Mutating a helical minibinder against a Rhodobacterales succinate dehydrogenase

The target is a succinate dehydrogenase from Rhodobacterales, possibly a single domain of it. The site is a largely nonpolar helical surface and an adjoining loop. All structures and binding effects here are computed, and none has been tested by experiment.

Target sequence: MRRVTLIIASLAALGACSELSAEGDRIARASAKGVVNGVVANQFPGMNVAPITDCIIDNAAISEVYMIAEAAVVGPTPATSQLILDIAQRPATVECAANTALDSVLLGVR

Starting binder, 79 residues: SPELEKAVRRAKGQAKFLKILAEFAKKTGSKKLAKKLKDVLKVLIEYYEKTIEERGPDNEELKGYLAEAKATLEELESN

The predicted pose of the binder on its target:
């Protein structure tokens, strides 16, 4: 009975650690989005850049997301901006932007 | 005018974004993307021409972005 109770408690602890890690990744992506959106808005003034921002976050490695999220706390640097622009230049990111952001170019035109 | 200033700022972002996508379409040989870009550029050029005529016939910035959009369209049409 004690060993069965310990196994159940261990499984619950593993599940809790998994949920905290997923929550941490979600929080990091949300924090990074603000930084990325600022950098991208400087590149494309007057546009709705949210789809481009999303494409950059979606095509960033998790380690890159955490580096950008740290910049939300300590302040962005030129290295932060360069990392974001490097991710933006990846073929997968450009393709994502072509598919999701191109139609939005005309929203402010009509 | 505030409306013209907003249009000029938007045109700057639009022209830059579409030029990047046009270069990507050329590099990848994507005819589907090139066609979609041409369709968007034609609408945008018409809008810029109308905006210049109605609101800013002397606005050199917007004329510059119009010329850039036309050049991008010509490049796509030559491929």
């Amino acid at each position: 009975m004690r060993r069965v109770t310990l196994i159940i408690a261990s499984l619950a602890a593993l599940g809790a650690c998994s949920e905290l890690s997923a929550e941490g990744d979600r929080i990091a992506r949300a924090s990074a989005k603000g930084v990325v959106n600022g950098v991208v808005a400087n590149q494309f003034p007057g546009m709705n850049v949210a789809p481009i921002t999303d494409c950059i976050i979606d095509n960033a490695a998790i380690s890159e997301v955490y580096m950008i999220a740290e910049a939300a706390v300590v302040g962005p640097t030129p290295a932060t901006s360069q990392l974001i622009l490097d991710i933006a230049q990846r073929p997968a990111t450009v393709e994502c932007a072509a598919n999701t952001a191109l139609d939005s170019v005309l929203l402010g035109v009509r | 005018s505030p409306e013209l200033e907003k249009a000029v700022r938007r045109a700057k972002g639009q022209a830059k974004f579409l030029k990047i996508l046009a270069e990507f379409a050329k590099k990848t040989g994507s005819k589907k993307l090139a066609k979609k870009l041409k369709d968007v550029l034609k609408v945008l050029i018409e809008y810029y021409e109308k905006t210049i005529e109605e609101r800013g016939p002397d606005n050199e910035e917007l004329k510059g972005y119009l010329a850039e959009a036309k050049a991008t369209l010509e490049e796509l049409e030559s491929n």

The target's loop runs from Phe44 to Met47, and most of the helical surface lies between Ala88 and Val109. The binder faces them with helices 1 and 2. Each step mutates the best design so far, called the template, and is compared with it.

1. For F17V+L18V+L21K, predicted binding shows a large loss relative to the template. In binder helix 1, Phe17 sits among target Phe44, Met47, Ile52, Ala97, Ala101, Leu102 and Val105, while Leu18 meets target Val105 and Leu21 meets target Ala98. The variant cannot be placed reliably. Shrinking two side chains and adding a charge probably spoils this nonpolar fit, though no single mutation can be blamed.

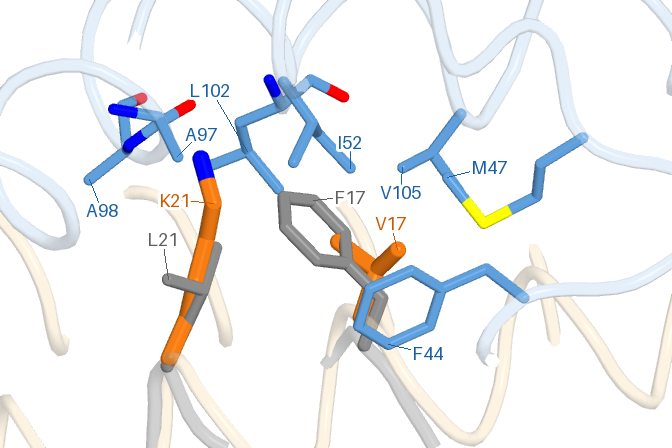
F17V and L21K laid onto the template's pose near target Phe44, Met47, Ala98 and Val105, with old side chains gray, new ones orange and target residues blue. Here and below, any dashes link polar atoms that lie close in one sampled model; only those that persist from model to model count as bonds in the text.

2. G13Y: predicted binding deteriorates sharply. Gly13, in binder helix 1, is close enough to the target loop for a backbone-to-backbone hydrogen bond with Pro45. The tyrosine variant has no dependable bound model, plausibly because such a close approach leaves no room for a ring.

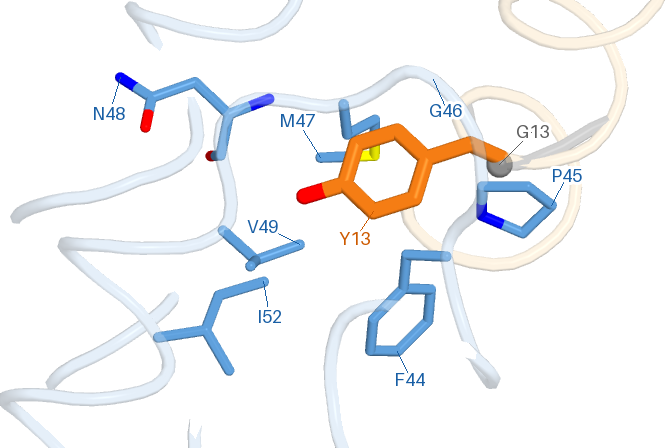
G13Y laid onto the template's pose beside target Phe44, Pro45, Gly46 and Met47.

3. F24R is predicted to be unfavorable for binding. Phe24, farther along binder helix 1, covers target Pro91, Val94 and Glu95. Arginine keeps only Val94 and forms no salt bridge with Glu95, and binder Arg10 loses its hydrogen bond to the target's Gly108 backbone. Reduced coverage of this patch may explain the decline.

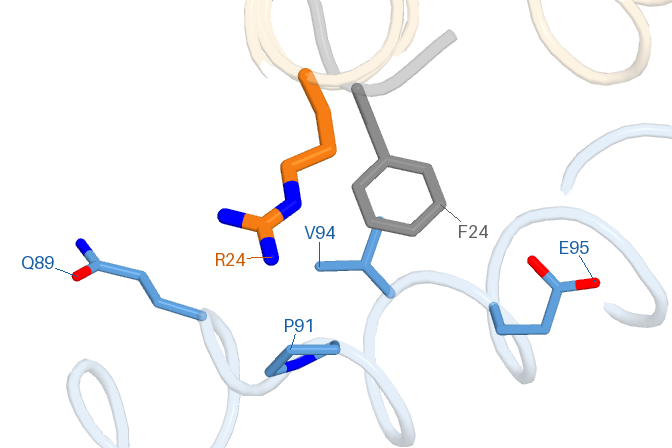
F24R with target Gln89, Pro91, Val94 and Glu95.

4. The thing to know about K12V+G13M is that it greatly weakens the modeled interaction. Binder Lys12 and Gly13 both meet target Pro45 in the template, and the variant finds no convincing placement. Crowding at position 13 would agree with step 2, although Val12 may contribute.

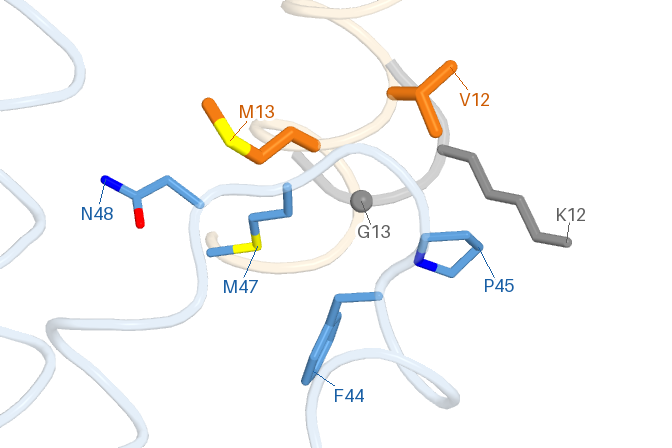
G13M and K12V near target Phe44, Pro45, Met47 and Asn48.

5. For F24N, the computed result is a loss in binding. Like arginine, the small polar asparagine retains target Val94 but gives up Pro91 and Glu95, apparently with nothing to compensate.

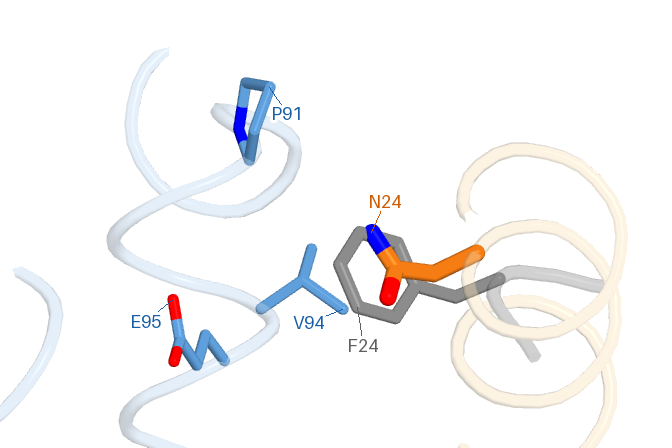
F24N with target Pro91, Val94 and Glu95.

6. R10L+K36R: predicted binding improves. In binder helix 1, Leu10 gives up arginine's hydrogen bond to the target's Gly108 backbone, but still touches that residue and reaches Gly46 and Met47. In helix 2, Arg36 keeps lysine's contact with target Leu102 and salt bridge with Asp103, and adds a hydrogen bond to the Ala98 backbone. Either the nonpolar contact or the guanidinium's extra bonding could account for the gain. Both mutations enter the template.

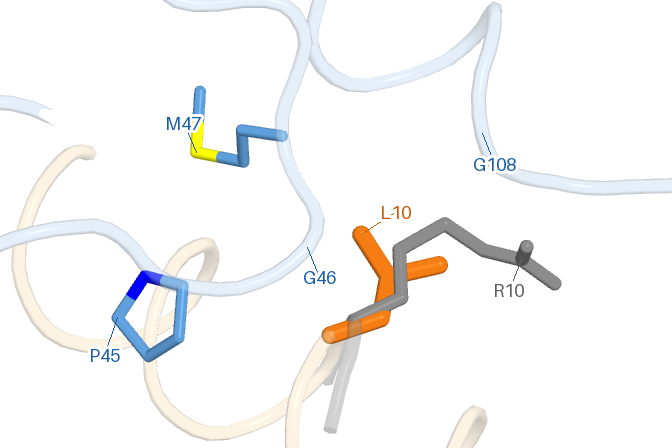
R10L with target Pro45, Gly46, Met47 and Gly108.

7. F24N, now on the new template, is again unfavorable for predicted binding. Asn24 holds target Val94 and lets go of Pro91 and Glu95. Binder Phe17 picks up target Leu102, but this does not appear to offset the lost coverage.

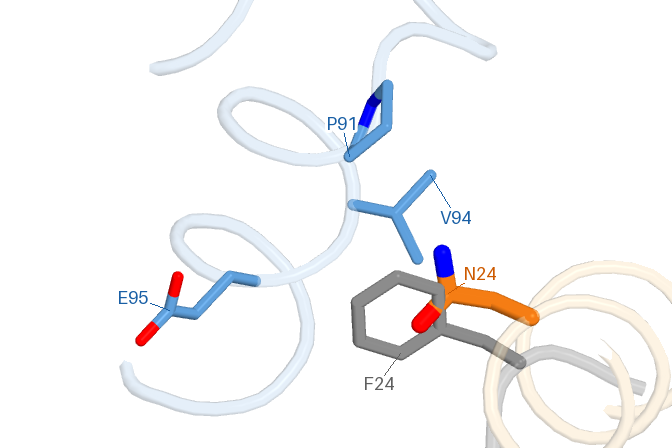
F24N beside target Pro91, Val94 and Glu95.

8. The thing to know about I20Y is that it strengthens the predicted interaction. Ile20, in binder helix 1, reaches only target Phe44. Tyrosine keeps that contact, extends to Ala88, Gln89 and Val94, and hydrogen-bonds to the Ala88 backbone. A long ring with a polar tip seems well suited to spanning from loop to helix. Binder Lys16 shifts its hydrogen bond from the side chain of target Gln43 to its backbone, and binder Leu33 leaves target Ala98. Tyr20 is carried forward.

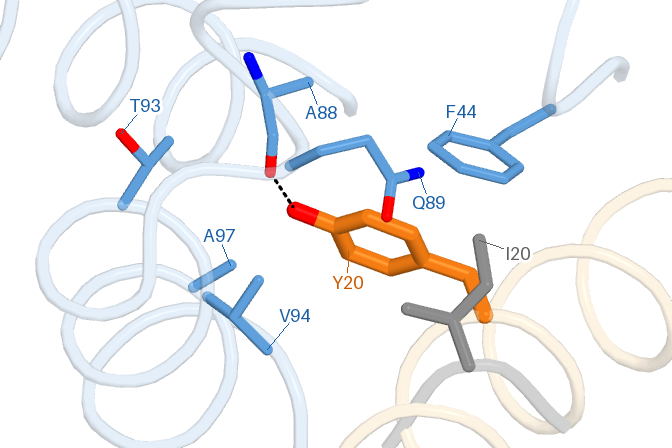
I20Y with target Phe44, Ala88, Gln89 and Val94.

9. For L10R+L44V, computed binding is roughly at parity with the template. Binder Arg10 regains the hydrogen bond to the target's Gly108 backbone and loses Met47. In helix 2, Leu44 only grazes target Val105, Leu106 and Val109, whereas valine settles against Val109. Binder Gln14 also loses its hydrogen bond to the target's Val105 backbone. These trades may cancel, and the template stays unchanged.

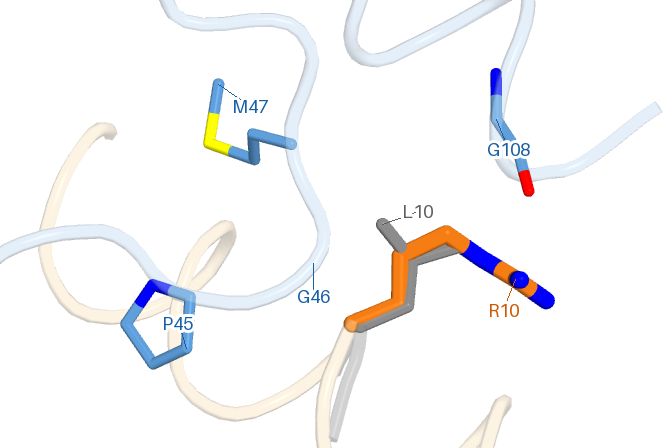
L10R with target Pro45, Gly46, Met47 and Gly108.

10. F24V+Y47W: predicted binding falls far below the template's. Binder Val24 keeps only target Val94, so a small nonpolar group does not reproduce phenylalanine's reach either. In helix 2, Tyr47 lies against target Val109 and Arg110, while tryptophan retains just Val109. Binder Lys16 also loses its hydrogen bond to the target's Gln43 backbone. The two mutations' shares cannot be separated.

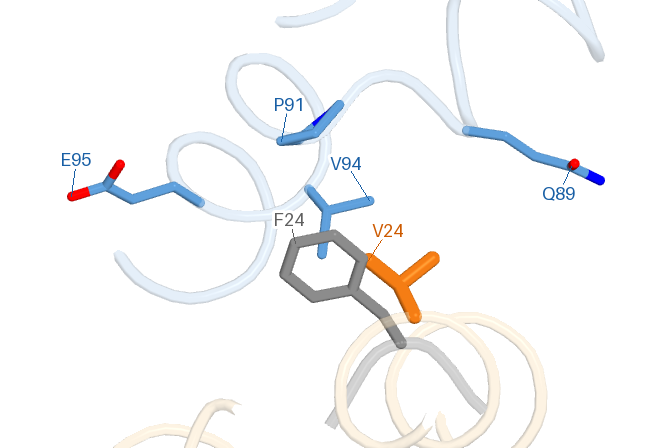
F24V with target Gln89, Pro91, Val94 and Glu95.

11. L10W+F17V is expected to be highly unfavorable for binding. Binder Val17 still touches target Phe44 and Met47 but no longer reaches Ile52, Ala97, Ala101 or Val105. Binder Trp10 leaves target Gly46 and Met47 for Val105 and Val109, keeping Gly108, and binder Arg9 comes off target Pro45. An underfilled pocket at position 17 would fit step 1, but the bulky tryptophan could also disturb the loop contacts.

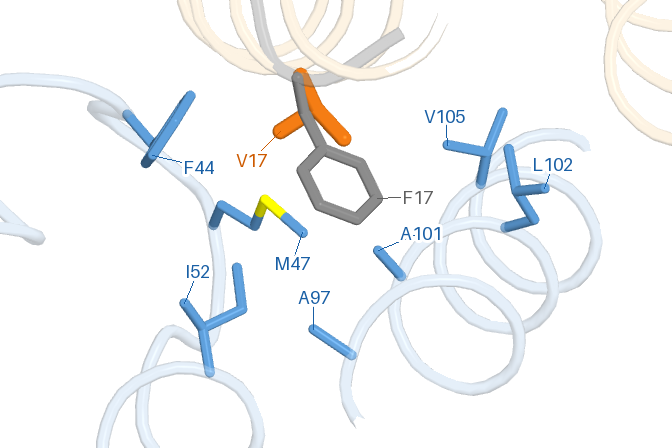
F17V with target Phe44, Met47, Ile52, Ala97, Ala101 and Val105.

12. The thing to know about R9A+L21M is that it weakens the computed interaction considerably. In binder helix 1, Arg9 rests on target Pro45, which alanine scarcely reaches. Binder Met21 keeps target Ala98 but exchanges leucine's contact with Leu102 for Val94 and Ala97. Lost loop coverage or shifted nonpolar packing may matter, though the contacts do not clearly explain so large a drop.

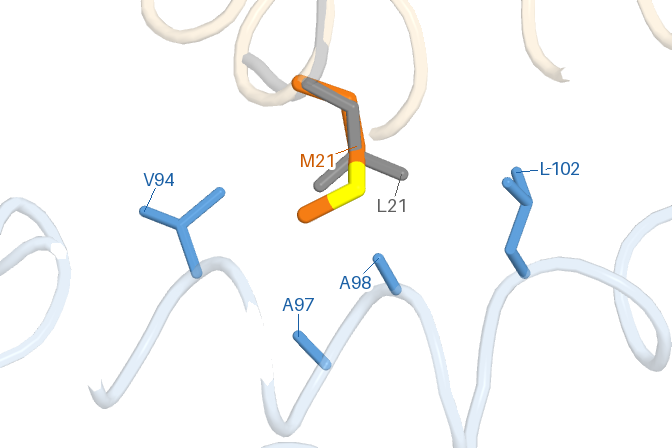
L21M with target Val94, Ala97, Ala98 and Leu102.

13. For R36W, the prediction is a large loss in binding. In the template, binder Arg36 forms a salt bridge with target Asp103 and hydrogen bonds with Asn99 and the Ala98 backbone. Tryptophan keeps only the contact with Leu102, and binder Gln14 and Lys16 lose interactions too. This lone mutation suggests that the position needs a flexible, positively charged side chain more than nonpolar bulk.

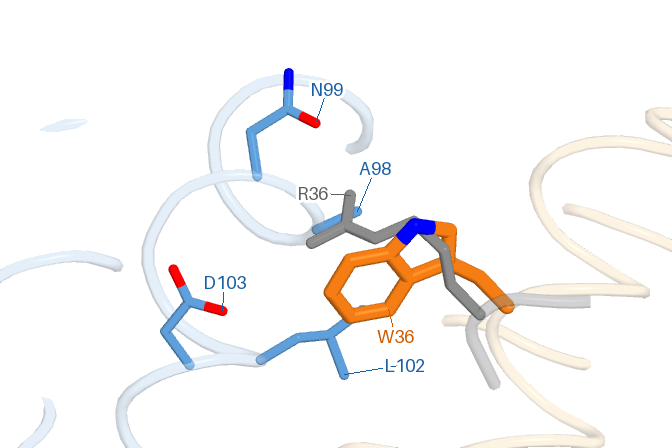
R36W with target Ala98, Asn99, Leu102 and Asp103.

14. K16R+F24N+L44V: modeled binding improves. In binder helix 1, Arg16 keeps lysine's contact with target Phe44 and hydrogen bond to the Gln43 backbone, and adds one to the Asn42 backbone. Asn24 again gives up target Pro91 and Glu95, but now hydrogen-bonds to Gln89, while binder Thr28 takes over Pro91. Binder Val44 remains marginal, and Arg36 loses its bond to the target's Ala98 backbone. Since F24N alone fares worse on earlier templates, it may be compensated by Arg16 or behave differently beside Tyr20. No mutation can be credited individually, and all three enter the template.

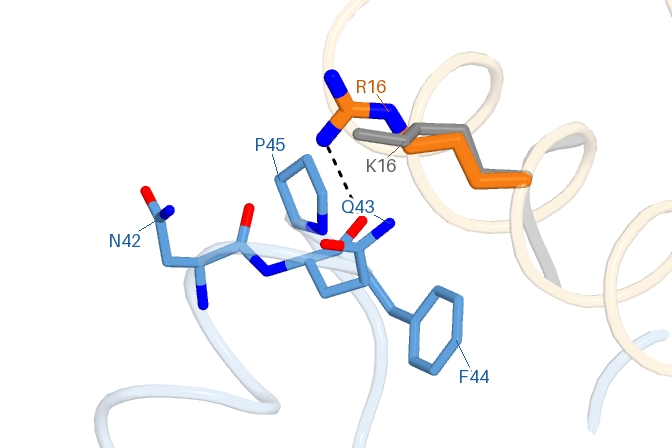
K16R with target Asn42, Gln43, Phe44 and Pro45.

15. R9F+T28Y+L37F is strongly unfavorable for predicted binding. Binder Phe9 keeps target Pro45 and adds Gly46, Tyr28 stays on target Pro91, and Phe37, in helix 2, adds target Ala98 to Leu102. However, binder Leu10 and Gln14 lose target Met47, and Asn24 loses its bond to target Gln89. The larger rings may displace their neighbors, but which is responsible is unclear.

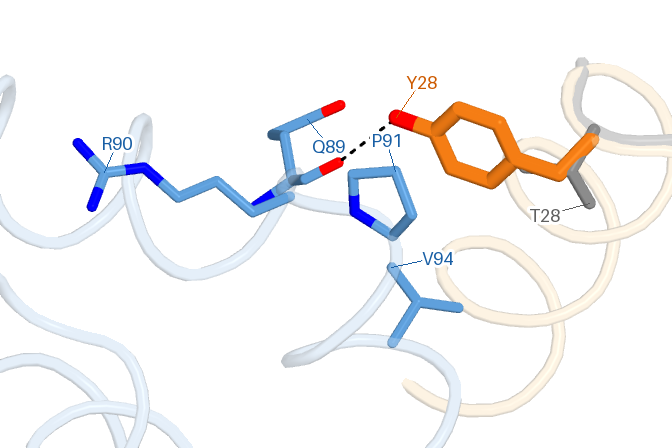
T28Y with target Gln89, Arg90, Pro91 and Val94.

16. The thing to know about F17L+Y20I+V40I is that it severely weakens the predicted interaction. It removes the binder's pocket-filling Phe17 ring, undoes the tyrosine gained in step 8, and enlarges Val40, which sits in helix 2 against target Leu102, Val105 and Leu106. No trustworthy complex emerges. Losing both aromatic rings is a likely cause, with the effect of Ile40 unresolved.

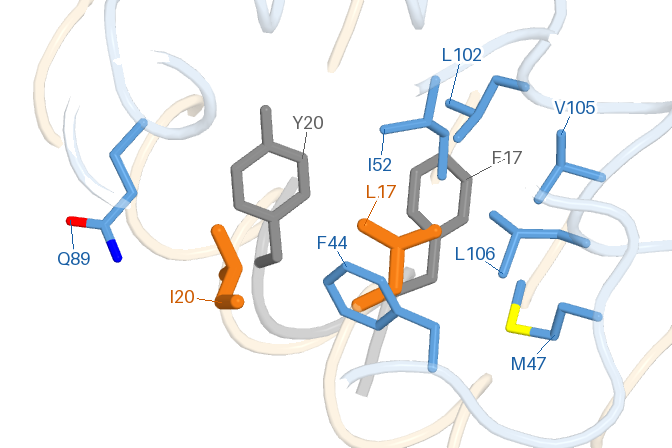
F17L and Y20I near target Phe44, Met47, Ile52, Gln89 and Val105.

The best design is the template from step 14, carrying R10L+K16R+I20Y+F24N+K36R+L44V. Its interface is modeled with confidence, and it is predicted to bind far better than the start.

Final binder: SPELEKAVRLAKGQARFLKYLAENAKKTGSKKLAKRLKDVLKVVIEYYEKTIEERGPDNEELKGYLAEAKATLEELESN

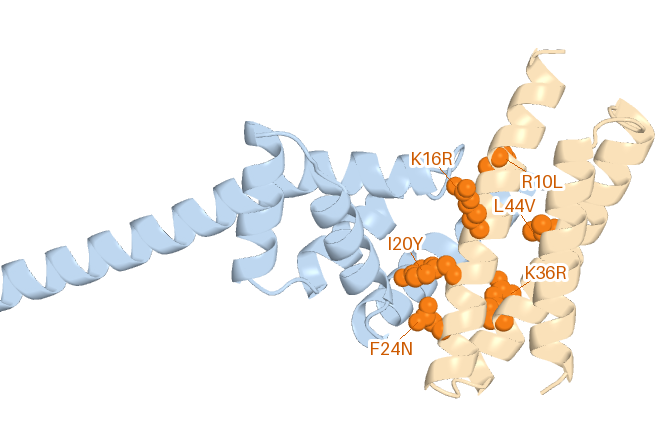
The whole final complex, with the target pale blue, the binder pale orange and side chains that differ from the start as orange spheres.

For this target, the predictions favor an aromatic core on binder helix 1. Phe17 fills the pocket between the target's loop and helical surface, and Tyr20 spans from target Phe44 to the Ala88 backbone. Binder Leu21, Leu37, Val40, Val43 and Tyr47 extend the nonpolar contact along target Ala98, Leu102, Val105, Leu106 and Val109. At the edges, the models favor long basic side chains, with binder Arg36 pairing with target Asp103 and Arg16 bonding to the backbone of target Asn42 and Gln43. Binder position 10 appears to accept leucine or arginine. Position 24 prefers phenylalanine in single substitutions, and asparagine is accommodated only in the combination where it reaches target Gln89.

The predictions argue against bulk at binder Gly13 and tryptophan at position 36. More tentatively, since the evidence comes from combined mutations, they discourage shrinking Phe17, replacing Arg9 or Leu21, and adding several large rings around the rim.